# Stepwise changes to a nanobody against a DUF6129 protein

The target is a DUF6129 domain-containing protein from Alphaproteobacteria: MSDAAAFDLHRVDTPLIDDPLIDAVMARITADGVGEGAVMGLRKAWPDIHFTYCLDDDIWALEPYREARGFNIYLVTGRYHCLSFTGDIGDATGLVIASLDDGGGA

The starting nanobody, numbered sequentially along its chain: QVQLQESGGGLVQAGGSLRLSCAASGSTSSINIMGWYRQAPGKEREFVAAIISDGTTNYADSVKGRFTISRDNAKNTVYLQMNSLKPEDTAVYYCAVAQGLQLRPGYWGQGTQVTVSS

A model of the two together, with the target as the first chain:
Amino acid sequence: MSDAAAFDLHRVDTPLIDDPLIDAVMARITADGVGEGAVMGLRKAWPDIHFTYCLDDDIWALEPYREARGFNIYLVTGRYHCLSFTGDIGDATGLVIASLDDGGGA
Amino acid sequence: QVQLQESGGGLVQAGGSLRLSCAASGSTSSINIMGWYRQAPGKEREFVAAIISDGTTNYADSVKGRFTISRDNAKNTVYLQMNSLKPEDTAVYYCAVAQGLQLRPGYWGQGTQVTVSS
């Protein structure tokens, strides 16, 4: 059983974040519970990815990249000199884990 | 601390236009989201428009096609161009900002009145 190909890092132009990674992140949050403690675990599991926790009360009507029960996922990029939101997964270098008040994820 | 100052409100006839401005001052270096909310008498404060530092915009359905949000990042100022105004747009308009990667607004302006007469 060789999973060496799954850890091949010679693809320099490969996006740092892809949808399977986000699936794994969401599964871990579901298991650990939404909060800063879960984000600390995410940083250990994926040390090259930026993770930020915040509250999301949906008052900007932003479109999250992913919706879940109890939290939303937003993409962020640090490819410039500061972290900012992005709509493009190809540019993403981090995720915002945004906690919801009422389980507004669908 | 961030201070927000709205301007540009007033009385206008239906079908007319107004341009709101909101200048942010103080600790402004990390403002990532700027936007506008409004509150009509007897109603809850509602989202109008937002703009992110990369220029991405969002609008409430009730204003799409009539309102345009823009920002001048160098001046930390957000604008709301309101065209084809309707009496239903009558409200106090509030500027709001979020810093860093926060989604919740951290600072609010005192508001500016917009009144649209028929």

Every structure and binding outcome described here is a computational prediction, not a measurement.

## Step 1: Asn54 and Glu103

With asparagine in place of Asp54 in CDR2 and glutamate in place of Leu103 in CDR3, predicted binding is reduced. Asp54 only grazes the target, whereas Leu103 rests against its Cys54, Asp56, Tyr74 and Phe85. A carboxylate probably suits this partly greasy, partly acidic patch poorly, although the variant has no reliable pose to inspect. The starting design remains the current lead.

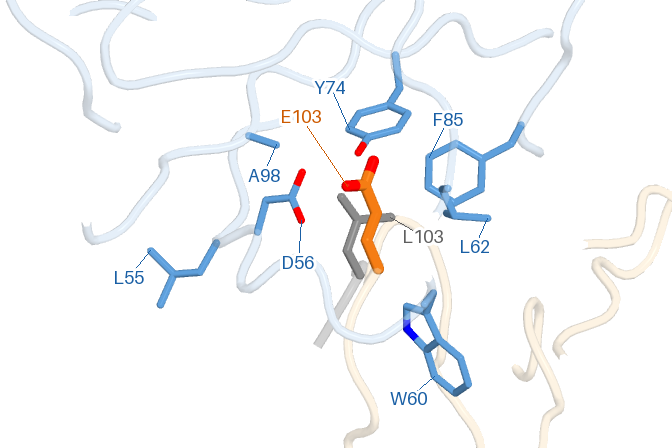
Glutamate (orange) in place of Leu103 (gray), overlaid on the earlier pose, with target Asp56, Tyr74 and Phe85 in blue. Only one of the repeated predictions is pictured each time, with dashes for its possible hydrogen bonds; a bond that most other predictions lack is treated as absent in the text.

## Step 2: Asn53 and Ile101

Asparagine in place of Ser53 in CDR2 and isoleucine in place of Leu101 in CDR3 leave predicted binding essentially unchanged. Position 53 loses a marginal contact with target Ser84. Ile101 keeps leucine's packing on target Val76, Leu83, Ser84 and Phe85 but no longer reaches Thr52 or Val96, suggesting that those last contacts are dispensable. Neither change is kept.

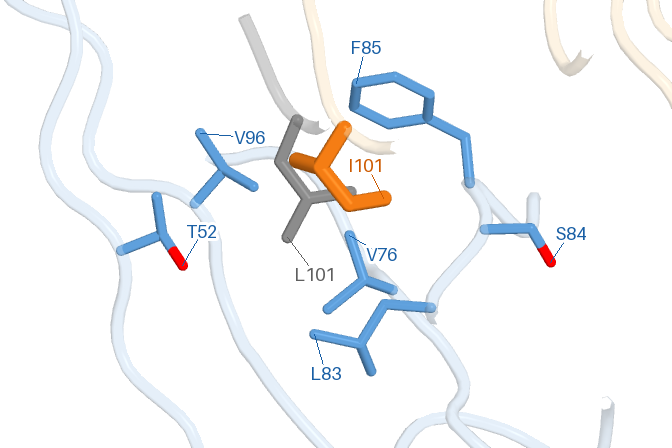
Isoleucine in place of Leu101, with target Val76, Leu83, Ser84 and Phe85.

## Step 3: Val101 and Glu103

The modelled interaction gets weaker with valine in place of Leu101 and glutamate in place of Leu103. Both leucines lie against target Phe85, so shortening one and charging the other may undermine a shared hydrophobic contact. The model cannot place the variant with confidence, and both leucines stay.

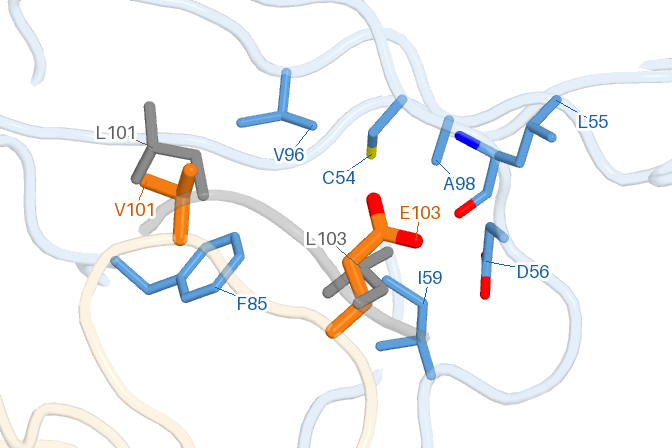
Valine and glutamate in place of Leu101 and Leu103, with target Asp56, Phe85 and Val96.

## Step 4: Gln54 and Trp104

Glutamine in place of Asp54 and tryptophan in place of Arg104 in CDR3 make the nanobody less likely to bind, by the model. Arg104 forms a salt bridge with target Asp57, which a neutral indole cannot reproduce. That loss is a plausible cause, but no dependable pose emerges and Gln54 could contribute. The current lead stands.

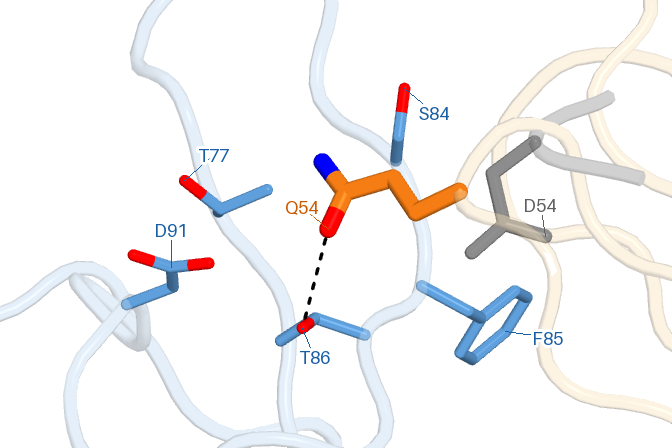
Glutamine in place of Asp54, with target Ser84, Phe85 and Thr86.

## Step 5: Leu97 and Tyr101

With leucine in place of Val97 and tyrosine in place of Leu101, both in CDR3, predicted binding is weaker. Val97 hardly reaches target Trp60, while Leu101 is surrounded by target residues including Val76, Leu83 and Phe85. An aromatic ring may be too bulky there, though the new contacts are uncertain. Both changes are dropped.

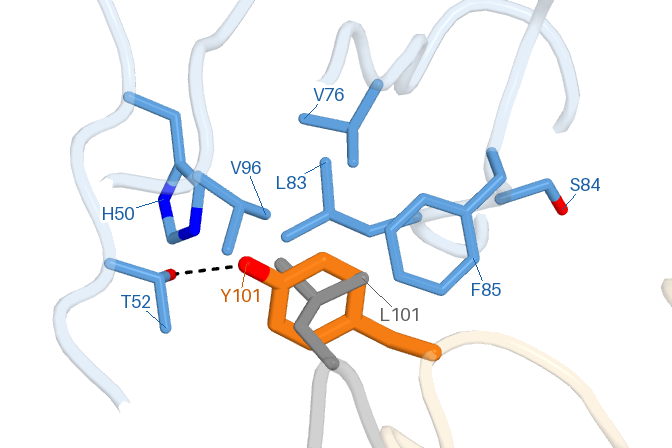
Tyrosine in place of Leu101, with target His50, Val76, Leu83 and Phe85.

## Step 6: Met53 and Ser98

With methionine in place of Ser53 and serine in place of Ala98 in CDR3, predicted binding is improved. Ala98 simply lies against target Trp60, whereas serine, only a hydroxyl larger, hydrogen-bonds to it. Met53 skims target Ser84 just as Ser53 does, so the new bond is the likelier explanation, although neither change is tested alone.

Elsewhere, binder Tyr37 loses its hydrogen bond to the target's Trp60 backbone, and binder Asn58 its packing on target Leu62. This variant becomes the current lead.

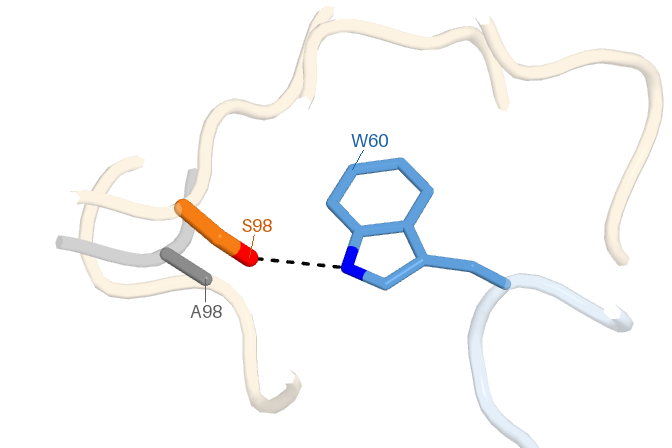
Serine in place of Ala98, with target Trp60.

## Step 7: Trp32 and Arg35

Tryptophan in place of Asn32 and arginine in place of Gly35, both in CDR1, make predicted binding much weaker. Asn32 hydrogen-bonds to the target's Leu83 backbone and touches its Ser84 and Phe85, while Gly35 sits at the edge of target Trp60. There may be no room for such large replacements, and the model finds no convincing arrangement. Neither is retained.

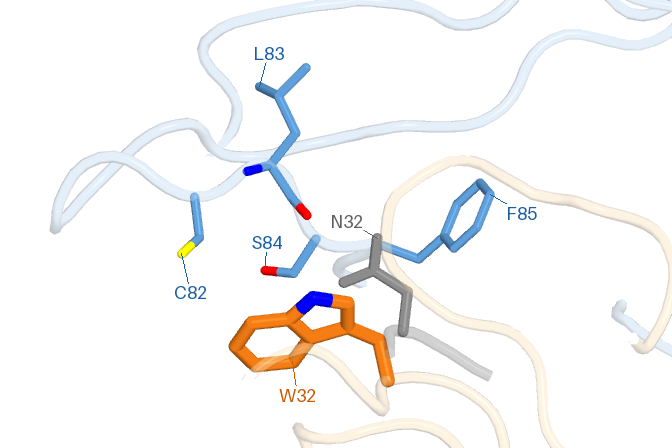
Tryptophan in place of Asn32, with target Leu83, Ser84 and Phe85.

## Step 8: Thr52 and Lys104

Threonine in place of Ile52 in CDR2 comes with lysine in place of Arg104, and predicted binding is reduced. Ile52 covers target Leu62, Phe85 and Thr86, but the smaller, more polar threonine holds only Leu62. Lysine keeps the positive charge yet loses the salt bridge to target Asp57, showing that equal charge need not mean equal contacts. Either loss could matter, and the current lead stays.

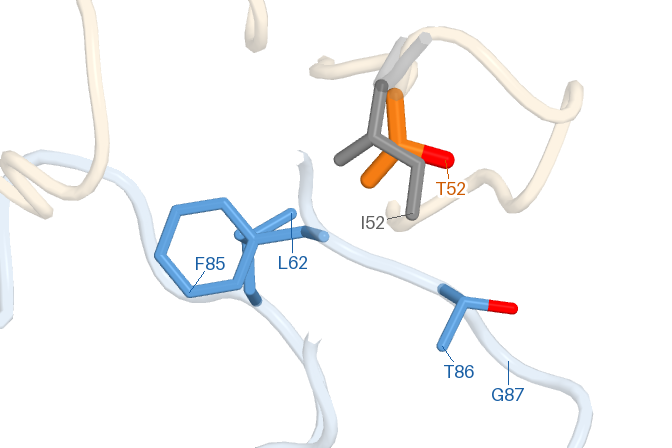
Threonine in place of Ile52, with target Leu62, Phe85 and Thr86.

## Step 9: Val96 and Val101

When CDR3 carries valine in place of both Ala96 and Leu101, the modelled interaction gets weaker. Ala96 lightly brushes target Trp60, so a branched replacement might crowd that ring. Val101 might also fall short of the target patch around Val76 and Leu83 while offering no polar bond in return. No trustworthy pose settles the question, and the pair is discarded.

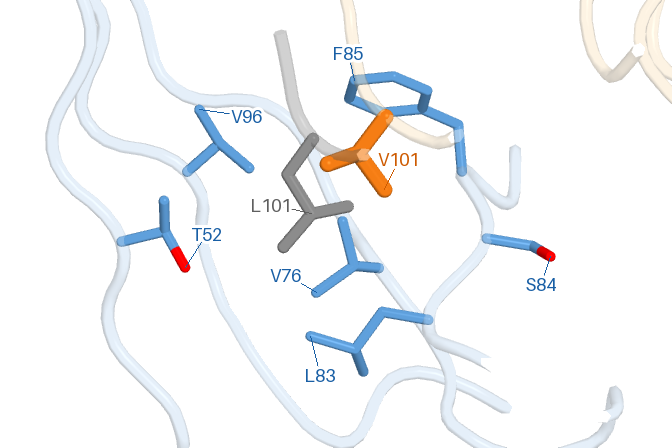
Valine in place of Leu101, with target Val76, Leu83 and Phe85.

## Step 10: Ile50 and Tyr103

With isoleucine in place of Ala50 in CDR2 and tyrosine in place of Leu103, the nanobody is far less likely to bind, by the model. Ala50 already sits against target Trp60, and Leu103 touches target Phe85 while its backbone bonds to Trp60. Enlarging both plausibly overfills this region, though the resulting geometry is unresolved. Alanine and leucine remain.

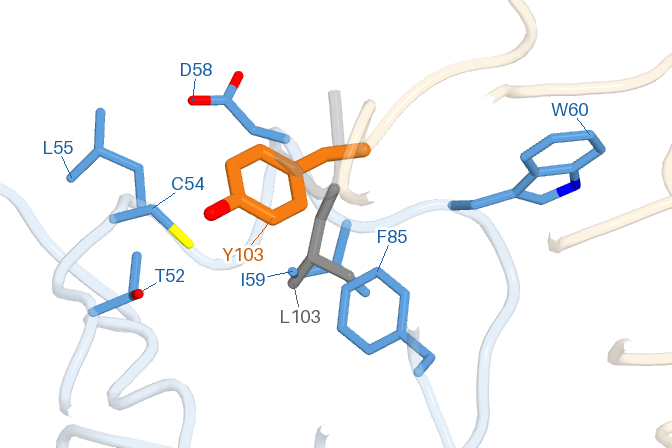
Tyrosine in place of Leu103, with target Ile59, Trp60 and Phe85.

## Step 11: His58 and Asn101

Histidine in place of Asn58 in CDR2 and asparagine in place of Leu101 make predicted binding much stronger. Asn58 bonds to the target backbone at Trp60 and Ala61. His58 instead lies against target Leu62 and Glu63, hydrogen-bonding to both the side chain and backbone of Glu63. Asn101 trades leucine's broad hydrophobic contact for a hydrogen bond to the target's Leu83 backbone, a natural partner for an amide.

The pose also shifts. In the binder's framework, Phe47 meets target Leu62 and Lys64 forms a salt bridge with target Glu63. Binder Leu103 leaves target Cys54 and Asp56 and pairs backbone to backbone with Trp60, while binder Asn32 loses its bond to target Leu83. The gain may come from this whole rearrangement, and both changes enter the current lead.

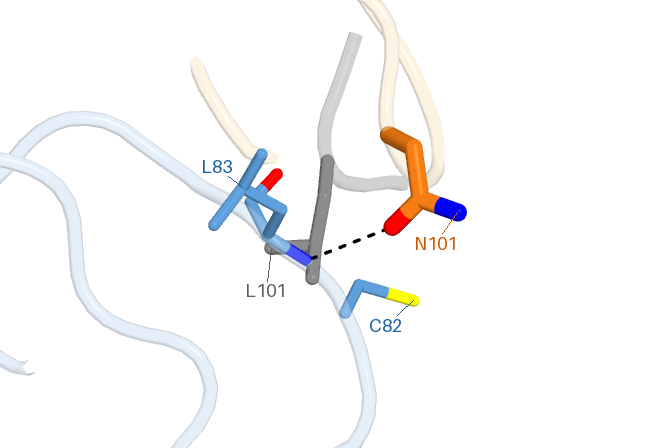
Asparagine in place of Leu101, with target Cys82 and Leu83 and the old binder overlaid on the new pose.

## Step 12: Thr52 and Lys104

On this new background, threonine in place of Ile52 and lysine in place of Arg104 give weaker predicted binding. Thr52 keeps contact with target Phe85 but loses Thr86. Lys104 rests on target Asp58 and Ile59 without arginine's hydrogen bond to the Asp58 backbone. As in step 8, the pair gives up both packing and a polar contact, and it is set aside.

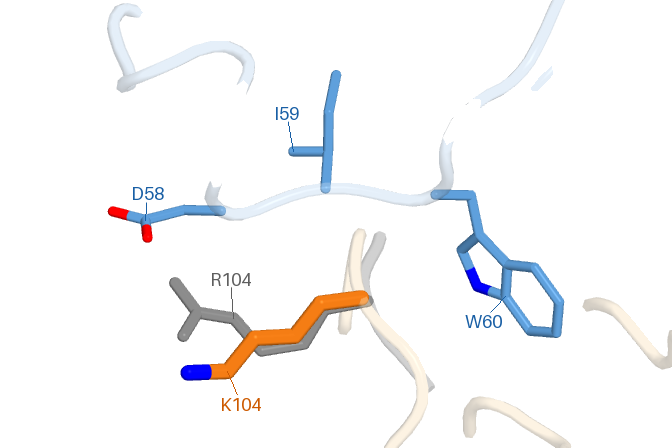
Lysine in place of Arg104, with target Asp58, Ile59 and Trp60.

## Step 13: His103 and Lys104

With histidine in place of Leu103 and lysine in place of Arg104, predicted binding is sharply reduced. A polar ring may be a poor substitute for leucine against target Phe85, and could disturb the backbone pairing with target Trp60. Lysine may again forfeit the bond to target Asp58. The variant has no credible pose and is not carried forward.

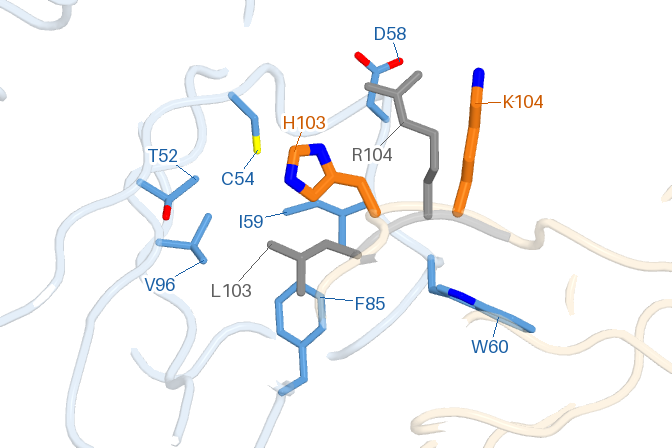
Histidine and lysine in place of Leu103 and Arg104, with target Asp58, Trp60 and Phe85.

## Step 14: Leu52 and Phe101

Leucine goes in place of Ile52 and phenylalanine in place of Asn101, and the modelled interaction gets much weaker. Phe101 lies against target His50, Val76 and Leu83, but its ring cannot supply asparagine's hydrogen bond to the Leu83 backbone. Binder Leu52 touches target Phe85 but not Thr86, and binder Phe47 parts from target Leu62. The added packing apparently cannot offset these losses, so the current lead holds.

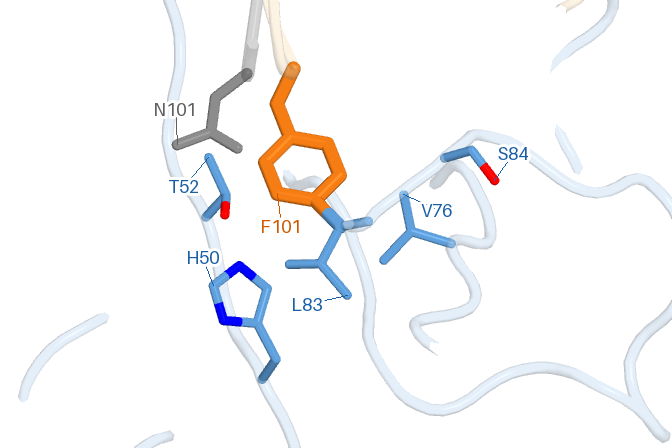
Phenylalanine in place of Asn101, with target His50, Val76 and Leu83 and the old binder overlaid on the new pose.

## Step 15: Val33 and Leu52

Valine in place of Ile33 in CDR1 and leucine in place of Ile52 make the nanobody more likely to bind, by the model. Val33 stays on target Trp60 and releases Leu62, while Leu52 touches target Phe85 and Thr86 just as isoleucine does. These contacts do not explain the gain. Both changes are kept, and the tolerance for Leu52 here points toward Phe101 as the problem in step 14.

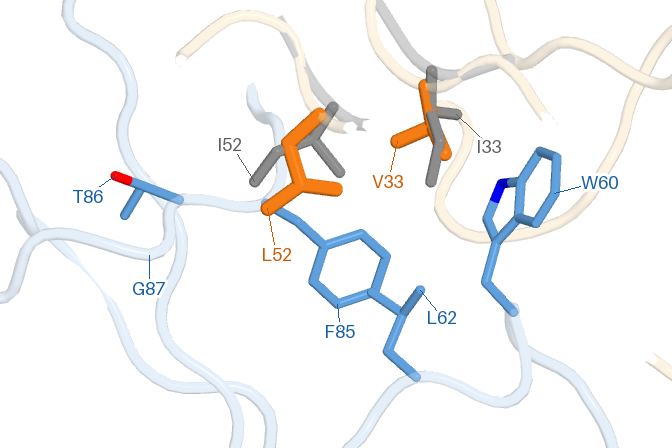
Valine and leucine in place of Ile33 and Ile52, with target Trp60, Leu62, Phe85 and Thr86.

## Step 16: Tyr32 and Tyr52

With tyrosine in place of both Asn32 and Leu52, predicted binding is far weaker. The original side chains meet one stretch of target loop, Asn32 at its Ser84 and Leu52 at its Phe85 and Thr86. Two large rings may keep the binder from settling against it, although the model offers no firm placement. Neither tyrosine is adopted.

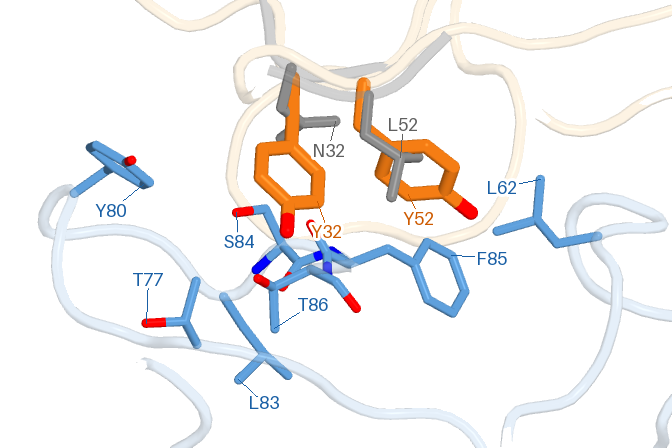
Tyrosines in place of Asn32 and Leu52, overlaid on the earlier pose, with target Ser84, Phe85 and Thr86.

## Step 17: Thr32 and Phe100

With threonine in place of Asn32 and phenylalanine in place of Gly100 in CDR3, the modelled interaction gets stronger. Thr32 preserves the contact with target Ser84. Gly100 scarcely reaches target Cys82 and Leu83, whereas the phenyl ring lies against Cys82 and Ser84.

Next door, binder Asn101 gains packing on target His81, a hydrogen bond to that residue's backbone, and a backbone-to-backbone bond with target Leu83. The ring may help seat CDR3, though Thr32 could share the credit. Both changes are kept.

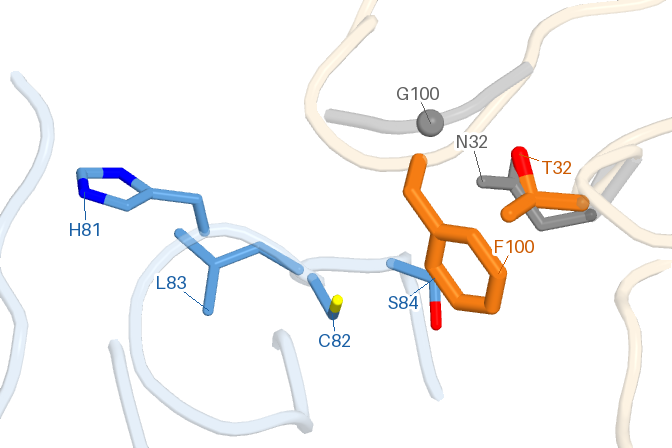
Threonine and phenylalanine in place of Asn32 and Gly100, with target His81, Cys82, Leu83 and Ser84.

## The resulting design and what the target wants

The best design overall carries Thr32, Val33, Leu52, Met53, His58, Ser98, Phe100 and Asn101. Its interface is modelled with confidence, and its predicted binding is much stronger than that of the starting nanobody.

Its sequence: QVQLQESGGGLVQAGGSLRLSCAASGSTSSITVMGWYRQAPGKEREFVAAILMDGTTHYADSVKGRFTISRDNAKNTVYLQMNSLKPEDTAVYYCAVSQFNQLRPGYWGQGTQVTVSS

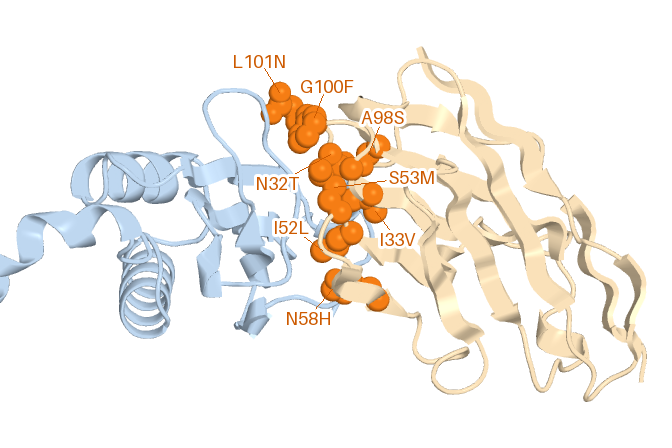
The final complex, with the target pale blue, the binder pale orange and the changed side chains as orange spheres.

The predictions favor a binder that surrounds target Trp60, here with Val33, Tyr37, Ala50, Ala96, Pro105 and a small hydrogen-bonding serine at 98. Target Phe85 is best served by aliphatic side chains at binder positions 52 and 103, both leucine in this design.

Around that core, the model favors specific polar partners: binder His58 and Lys64 for target Glu63, binder Arg104 for target Asp58, and binder Asn101 for the target backbone from His81 to Leu83, with binder Phe100 packing alongside.

Because the changes come in pairs, warnings about single positions remain inferences. The predictions disfavor binders with glutamate, histidine or tyrosine at 103, valine or aromatic rings at 101, lysine or tryptophan at 104, threonine or tyrosine at 52, or much added bulk at 32, 35, 50 and 96. They favor keeping the hydrophobic core snug and offering hydrogen bonds to the target's loop backbones around it.